# Side-chain replacements in a nanobody against sulfiredoxin

The target is sulfiredoxin from Protostomia.

Target sequence: MSSSHTNNACSSSQSQSIHSASIDEIHNIPMKDINRPLPSVLDENKVQSLIETIQTMESDRIPPIDVLWYEAPNSGNNYFFAMGGCHRWEAHKRLNSDTIRAKLVRTTLNDLKIYFGSSLPNLK

Starting nanobody, numbered sequentially along the chain: QLQLVESGGGLVQAGGSMRLSCAASGTILLYYMGWHRQAPGKQRELVAKIFSERTDYDDSVKGRFTISRDNTKNTVYLQMNSLKVEDTAVYYCAAEYLFDPKDLYWGQGTQVTVSS

Folding the sequences together gives this model.
């Protein structure tokens, strides 16, 4: 059986894989402050597996979700959006978690319009 | 709990310059960071604050003071130019978490004394 891992992402000798994670930090972001305008497609088995991992105090093994961070230039208001990480989100939601582990990615209003289209709420 | 340590204060002649530093024990990315000062017999007052690339200054220091931050060092700076005797105060670093604005975290303060 051929392995799908012959191209190992952990091969650190590749120059194009110079990774910036030395400055990337994981943040625990309140779920109530993250907007998810797009519908989710869920695999129940994946959600249950994640619930079990969170409940066994192994939550650090779960990759952070990507959260888009928009700071409105006129008001200074901060907005946070997620479009991926549906299973991790759902697991935390069922467990009534206050926060979720996230990596923050700066974004613009134009990019948000591309990502979310008519699902994007009005931002001040 | 975020801990803050100020440094860089001291004695300086009027018209001079001084740079204060505030080292945080953790990431400052999601904190409104600020400098406050308290002169003898006066209430503590906001001098400058910064979040992301947005800054705000008290009118008495606009054009003379510059707040900046270095997220890789979790450090906030206050560059003070054209110092006046009335800038004499203990300067405190403060942090306010974006998602919980009720409480400020404070440093111990650093004395700035401007002599004429």
């Amino acid at each position: 059986m051929s392995s799908s891992h012959t191209n190992n992402a952990c091969s650190s000798s590749q120059s194009q894989s110079i990774h910036s994670a030395s400055i990337d930090e994981i943040h625990n972001i309140p779920m109530k402050d993250i907007n998810r305008p797009l519908p989710s497609v869920l695999d129940e088995n994946k959600v249950q597996s994640l619930i079990e991992t969170i409940q066994t105090m192994e939550s650090d093994r779960i990759p952070p979700i990507d959260v888009l961070w928009y700071e409105a230039p006129n008001s200074g208001n901060n907005y946070f959006f997620a479009m991926g990480g549906c299973h991790r989100w759902e697991a935390h939601k069922r467990l009534n978690s206050d926060t979720i582990r996230a990596k923050l990615v700066r974004t613009t209003l134009n990019d948000l319009k591309i990502y979310f289209g008519s699902s994007l709420p009005n931002l001040k | 709990q975020l801990q803050l340590v100020e440094s860089g204060g001291g004695l300086v002649q009027a018209g001079g310059s001084m740079r204060l530093s505030c080292a945080a024990s953790g990431t400052i990315l999601l904190y409104y960071m600020g400098w406050h000062r308290q002169a003898p017999g006066k209430q503590r007052e906001l001098v400058a604050k910064i979040f992301s690339e947005r800054t705000d200054y008290d009118d008495s220091v606009k054009g003379r003071f510059t707040i900046s931050r270095d997220n890789t060092k979790n450090t906030v700076y206050l560059q003070m130019n054209s110092l006046k005797v009335e800038d004499t105060a203990v300067y405190y670093c403060a942090a306010e978490y974006l998602f919980d604005p009720k409480d400020l975290y404070w440093g111990q303060g650093t004395q700035v004394t401007v002599s004429s």

Every structure and outcome described here is computed, and none is measured.

## Phenylalanine 99 to leucine

The binder's Phe99, in CDR3, rests against the target's Ile29, Pro30, Asp33 and Phe80. With leucine there, the design scores far below the starting nanobody. No reliable binding arrangement emerges, probably because leucine cannot cover this largely nonpolar patch as the flat ring does.

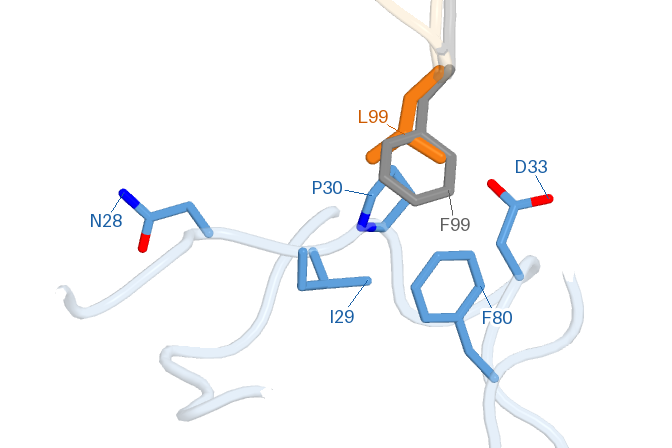
Phenylalanine 99 to leucine, overlaid on the earlier pose, with the old side chain gray, the new one orange and target residues such as Ile29, Pro30 and Phe80 blue. In every panel, a dashed line is a polar contact in that particular model; a bond that most other predictions lack is treated as absent in the text.

## Leucine 30 to tyrosine

In CDR1, the binder's Leu30 sits among the target's His27, Trp69 and Leu104. Replacing it with tyrosine is computed to be highly unfavorable. The nanobody's placement becomes uncertain, suggesting that a long, rigid ring with a polar tip does not fit the space leucine occupies.

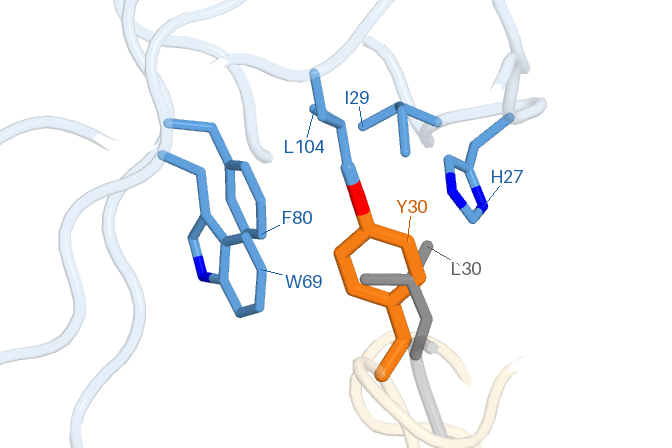
Leucine 30 to tyrosine, beside target His27, Trp69 and Leu104.

## Aspartate 103 to threonine

The binder's Asp103 lies in CDR3 and has no lasting contact with the target. The threonine design comes out ahead in the prediction and becomes the best design so far.

Thr103 makes no steady contact either, and a salt bridge between binder Arg54 and target Glu71 disappears. The contacts do not explain the gain, but Thr103 is carried forward.

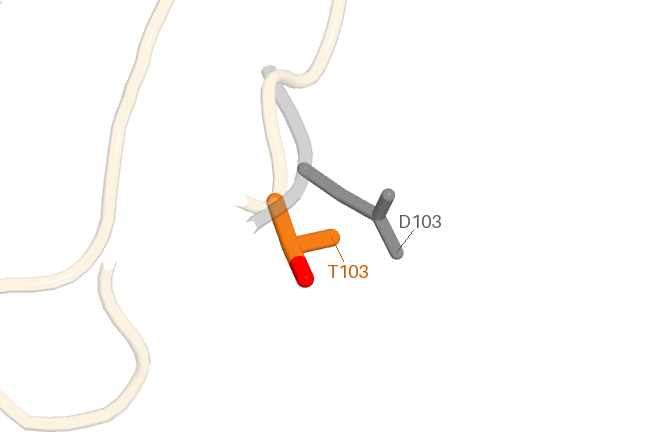
Aspartate 103 to threonine, with no target residue near enough to show.

## Leucine 29 to phenylalanine

Leu29, in the binder's CDR1, lies against the target's Ile23, His27 and Trp69. With phenylalanine in its place, the nanobody is expected to be a much weaker binder than the best design so far.

The ring reaches the same partners, but binder Thr27 loses its hydrogen bond to target Glu25. Making room for the extra bulk may displace the neighboring part of the loop.

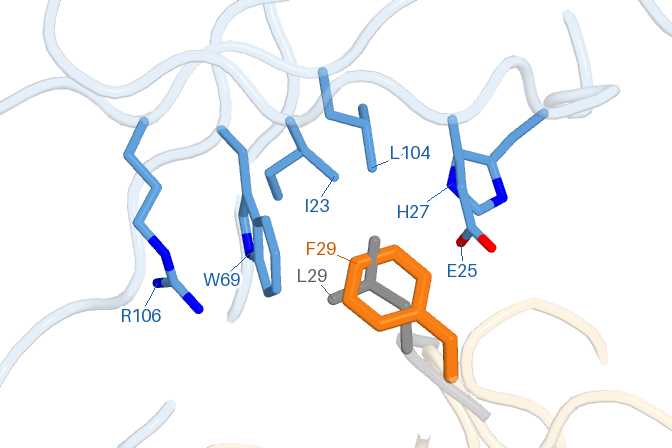
Leucine 29 to phenylalanine, near target Ile23, Glu25, His27 and Trp69.

## Tyrosine 32 to phenylalanine

This replacement removes the hydroxyl from the binder's Tyr32, a CDR1 residue that only grazes target Asn78. It scores below the best design so far. Phe32 has no steady partner on the target, though losing such a faint contact is a thin explanation.

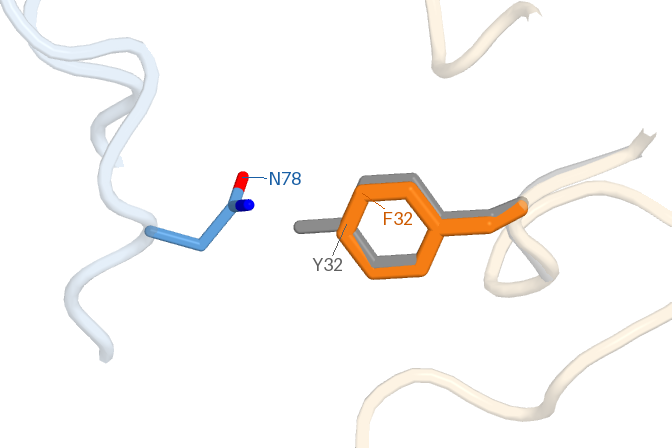
Tyrosine 32 to phenylalanine, with target Asn78.

## Serine 52 to glutamate

In CDR2, the binder's Ser52 forms a hydrogen bond with target Glu71. When glutamate replaces it, the modelled interface deteriorates sharply. The complex is no longer well defined, and a likely cause is that a hydrogen-bond donor has become a negative charge facing another negative charge.

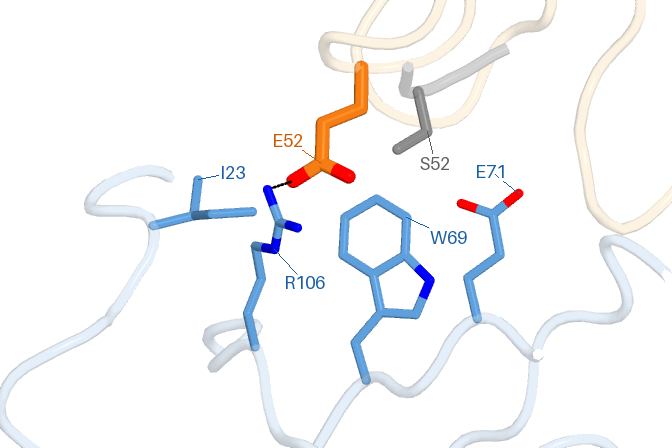
Serine 52 to glutamate, near target Trp69, Glu71 and Arg106.

## Phenylalanine 51 to tryptophan

The binder's Phe51, also in CDR2, presses against the target's Trp69 and Asn78. Tryptophan at this position comes out far behind in the prediction, with no dependable placement on the target. Both side chains are aromatic, so the difficulty is probably the size and shape of the fused rings.

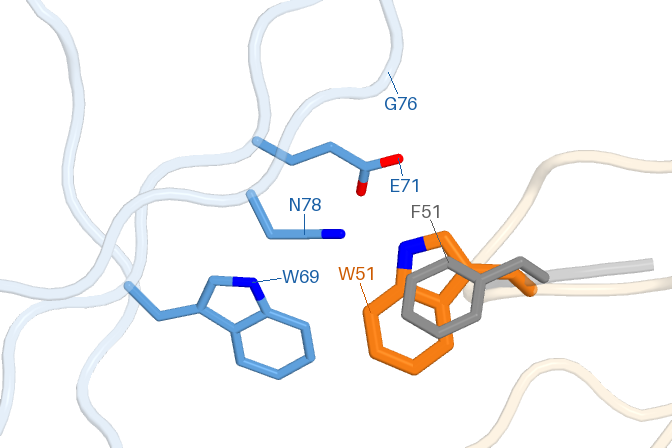
Phenylalanine 51 to tryptophan, beside target Trp69 and Asn78.

## Tyrosine 32 to phenylalanine and phenylalanine 51 to serine

This design changes binder Tyr32, which brushes target Asn78, to phenylalanine, and binder Phe51, which covers target Trp69 and Asn78, to serine. It scores far below the best design so far, and its docking is uncertain.

Phe32 alone is a smaller setback, so Ser51 probably adds to the damage. Serine offers little surface to replace the ring against the target's Trp69.

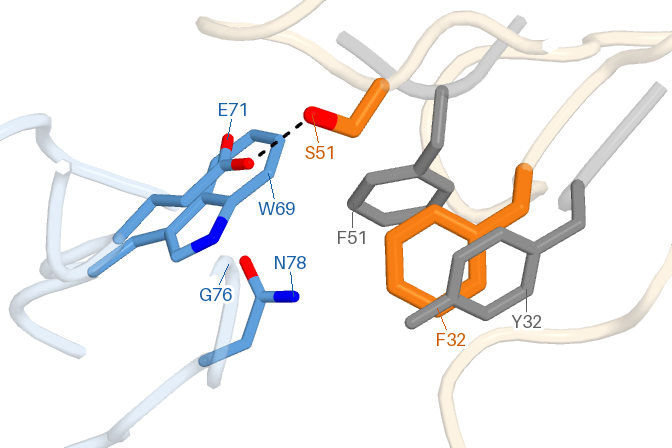
Tyrosine 32 to phenylalanine and phenylalanine 51 to serine, near target Trp69 and Asn78.

## Leucine 30 to tyrosine and tyrosine 97 to tryptophan

Tyrosine again replaces binder Leu30, the partner of target His27, Trp69 and Leu104. Tryptophan also replaces Tyr97, a CDR3 residue that skims target Asn28. The pair is computed to be strongly unfavorable, and no clear complex results. Tyr30 does this alone, so the design says little about Trp97.

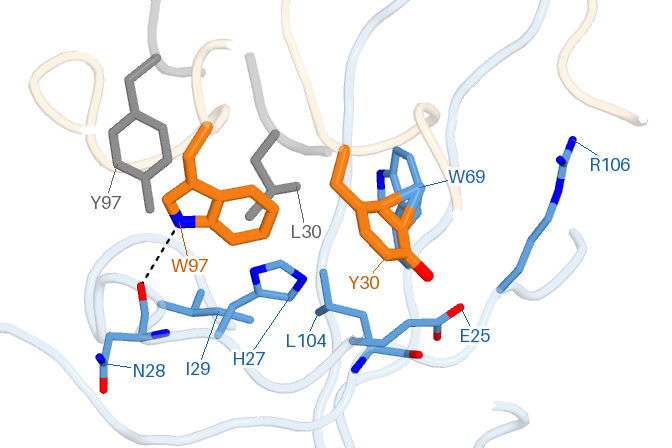
Leucine 30 to tyrosine and tyrosine 97 to tryptophan, with target His27, Asn28 and Trp69.

## Leucine 29 to tryptophan

Here the largest side chain replaces binder Leu29 beside the target's Ile23, His27 and Trp69. The design is expected to be a far weaker binder, and its contacts cannot be assigned reliably. Together with the phenylalanine result, this suggests limited room for rings at this position.

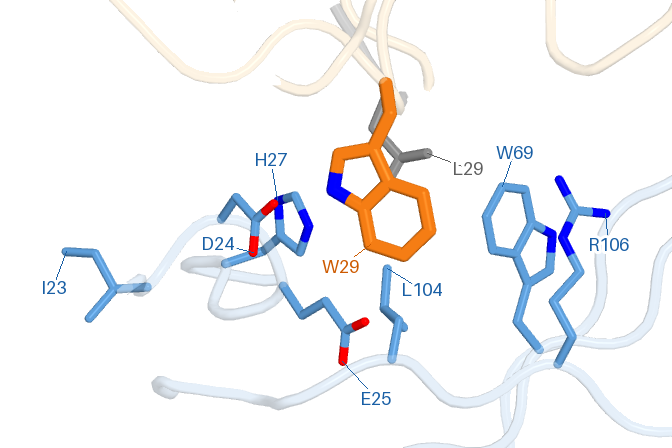
Leucine 29 to tryptophan, beside target Ile23, His27 and Trp69.

## Leucine 29 to phenylalanine and phenylalanine 99 to tyrosine

Binder Leu29, against target Ile23, His27 and Trp69, becomes phenylalanine, while binder Phe99, against target Ile29, Pro30, Asp33 and Phe80, becomes tyrosine. The prediction puts this design far behind, without a settled binding geometry. Phe29 is already very costly alone, so the effect of the added hydroxyl at position 99 remains unknown.

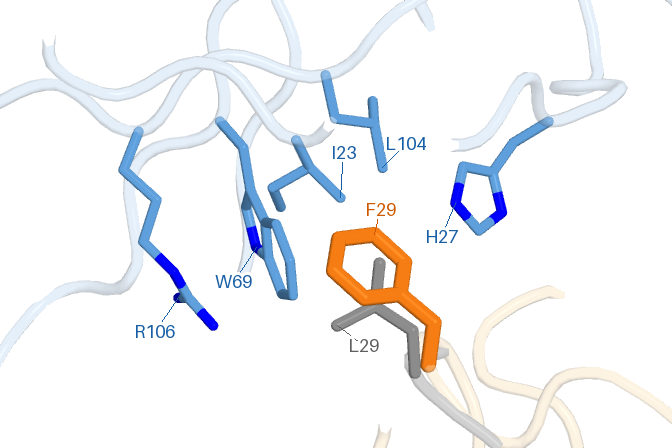
Leucine 29 to phenylalanine, overlaid on the earlier pose near target Ile23, His27 and Trp69.

## Leucine 98 to isoleucine

The binder's Leu98, in CDR3, contacts the target's Asn78 and Phe80. With isoleucine, the modelled interface deteriorates. Ile98 still meets target Phe80 but no longer Asn78. The side chains are the same size, so moving the branch closer to the backbone probably leaves the bulk in a less useful place.

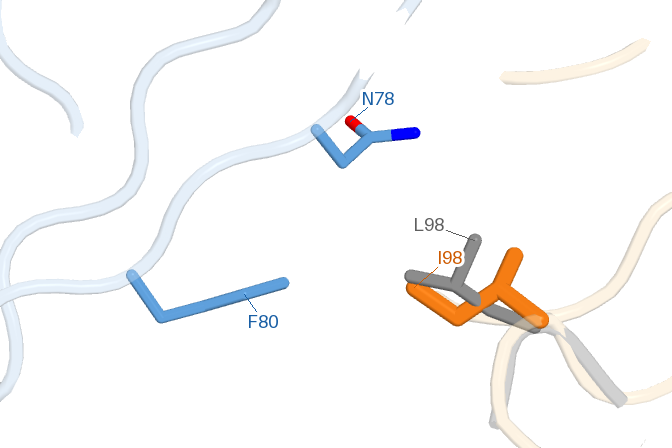
Leucine 98 to isoleucine, with target Asn78 and Phe80.

## Threonine 27 to leucine and serine 52 to asparagine

Thr27, in the binder's CDR1, hydrogen-bonds to target Glu25 and leans on target His27, while binder Ser52 hydrogen-bonds to target Glu71. With leucine and asparagine in their respective places, the design scores above the best design so far. Both replacements are carried forward alongside Thr103.

Leu27 gives up the hydrogen bond and lies against target Glu25 and His27. Asn52 rests against the target's Trp69 and Glu71 and hydrogen-bonds to its Glu71 and Arg106. An amide both donates and accepts hydrogen bonds, which plausibly suits these oppositely charged neighbors. Elsewhere, binder Tyr32 gains a hydrogen bond to target Asn78, and binder Arg54 settles against target Glu71. Neither replacement is tested alone, so the credit belongs to the pair.

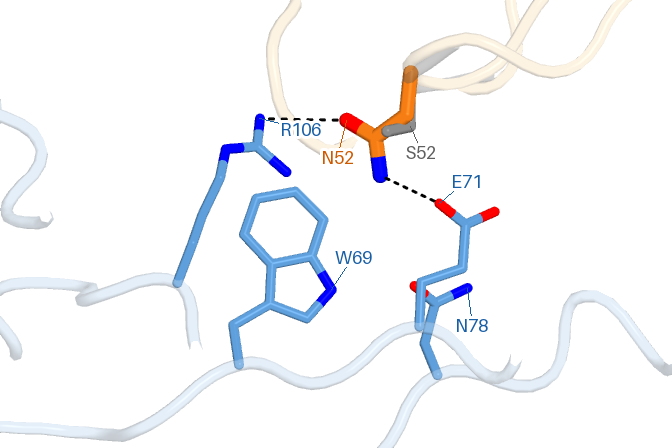
Serine 52 to asparagine, among target Trp69, Glu71 and Arg106.

## Tyrosine 32 to lysine and tyrosine 97 to tryptophan

Lysine replaces binder Tyr32, now hydrogen-bonded to target Asn78, and tryptophan replaces binder Tyr97, which just reaches target Asn28. The combination is computed to be favorable, and both replacements join the best design so far.

Lys32 has no steady target contact, Trp97 only grazes target Asn28 and Pro30, and binder Arg54 stops resting on target Glu71. These contacts neither account for the gain nor show which replacement supplies it.

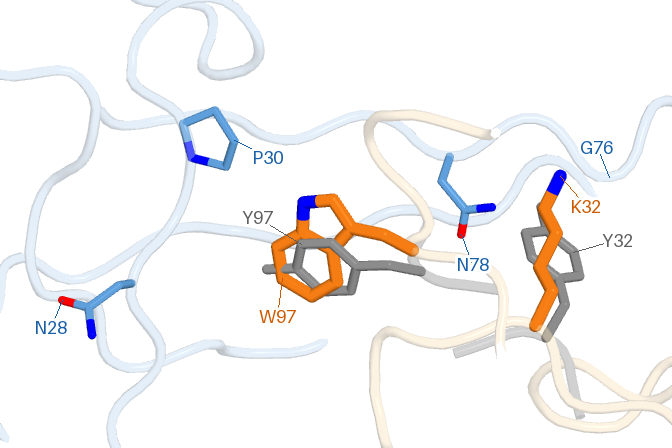
Tyrosine 32 to lysine and tyrosine 97 to tryptophan, with target Asn28, Pro30 and Asn78.

## Leucine 29 to tryptophan and tryptophan 97 to threonine

Binder Leu29, now touching target Ile23 and Trp69, becomes tryptophan, and binder Trp97, at the edge of target Asn28 and Pro30, becomes threonine. The design scores far below the best design so far and cannot be placed with confidence. Crowding by Trp29 could be enough to explain this, leaving the effect of Thr97 unresolved.

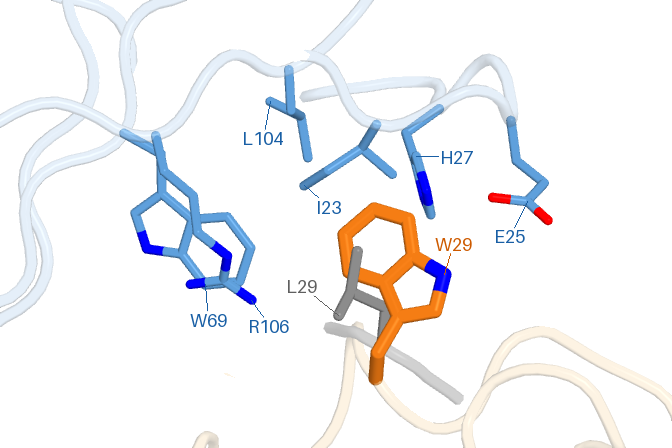
Leucine 29 to tryptophan, overlaid on the earlier pose near target Ile23, His27 and Trp69.

## Leucine 29 to phenylalanine and phenylalanine 99 to tryptophan

Phenylalanine replaces binder Leu29 next to target Ile23 and Trp69, and tryptophan replaces binder Phe99 next to target Ile29, Pro30, Asp33 and Phe80. This is expected to be a much weaker binder, with no trustworthy arrangement of the complex. Both replacements add bulk, but the presence of Phe29 prevents a separate verdict on Trp99.

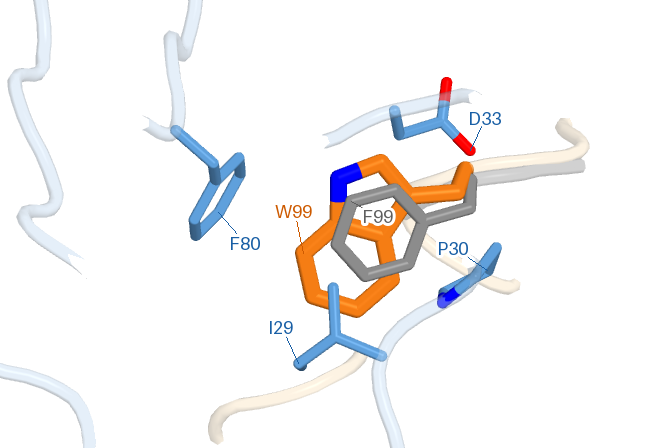
Phenylalanine 99 to tryptophan, overlaid on the earlier pose with target Ile29, Pro30, Asp33 and Phe80.

## Leucine 27 to asparagine and leucine 30 to asparagine

Binder Leu27 lies along target Glu25 and His27, and binder Leu30 nestles among target His27, Trp69, Phe80 and Leu104. When both become asparagine, the modelled interface deteriorates severely and loses its definition.

Asparagine is close to leucine in shape, but its amide is costly to bury without hydrogen-bond partners. That probably matters in the nonpolar surroundings of position 30, although the replacements cannot be judged separately.

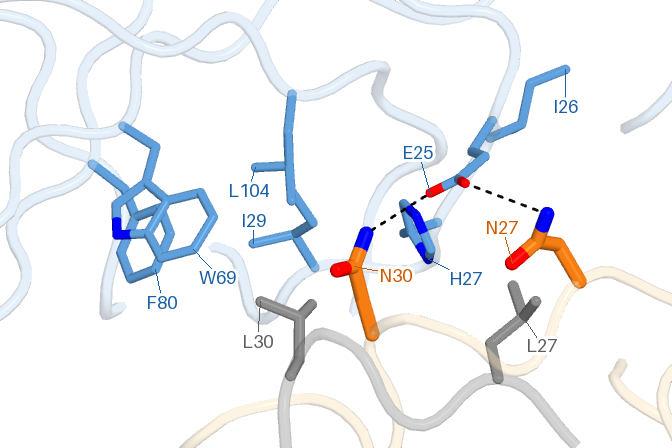
Leucine 27 to asparagine and leucine 30 to asparagine, near target Glu25, His27, Trp69 and Leu104.

## The best design overall

The best design combines threonine 27 to leucine, tyrosine 32 to lysine, serine 52 to asparagine, tyrosine 97 to tryptophan and aspartate 103 to threonine. It scores far above the starting nanobody, and its interface is predicted with confidence.

Final sequence: QLQLVESGGGLVQAGGSMRLSCAASGLILLYKMGWHRQAPGKQRELVAKIFNERTDYDDSVKGRFTISRDNTKNTVYLQMNSLKVEDTAVYYCAAEWLFDPKTLYWGQGTQVTVSS

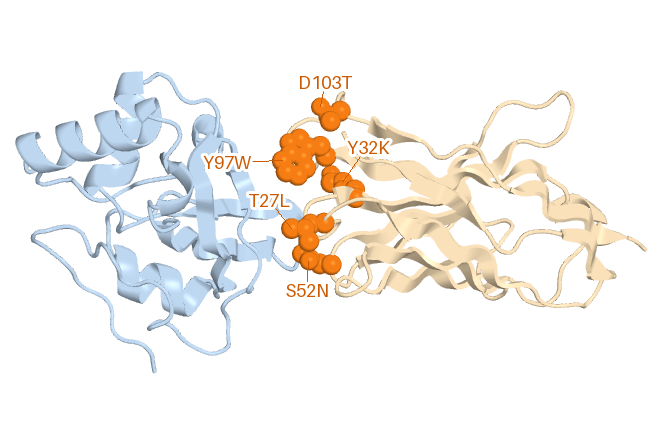
The whole final complex, with the target pale blue, the binder pale orange and side chains that differ from the start as orange spheres.

## What this target wants from a binder

The predictions favor closely fitted nonpolar side chains around the target's Trp69 and Phe80. The binder's Leu29, Leu30 and Phe51 gather on the former, while its Leu30, Leu98 and Phe99 meet the latter. Leucine is preferred at 29, 30 and 98, and phenylalanine at 51 and 99.

Beside this core, the predictions favor a neutral hydrogen-bonding side chain at binder position 52, where asparagine reaches target Glu71 and Arg106, paired with binder Leu27 against target Glu25 and His27. The binder's Thr103, and its Lys32 and Trp97 as a pair, are also favored, for reasons the contacts do not reveal.

The replacements to avoid, by these predictions, are aromatic rings at binder positions 29 and 30, a much larger or smaller residue at 51, a negative charge at 52, isoleucine at 98, leucine at 99, and polar amides at 27 and 30 together. In the core, matching shape appears to matter more than adding nonpolar bulk.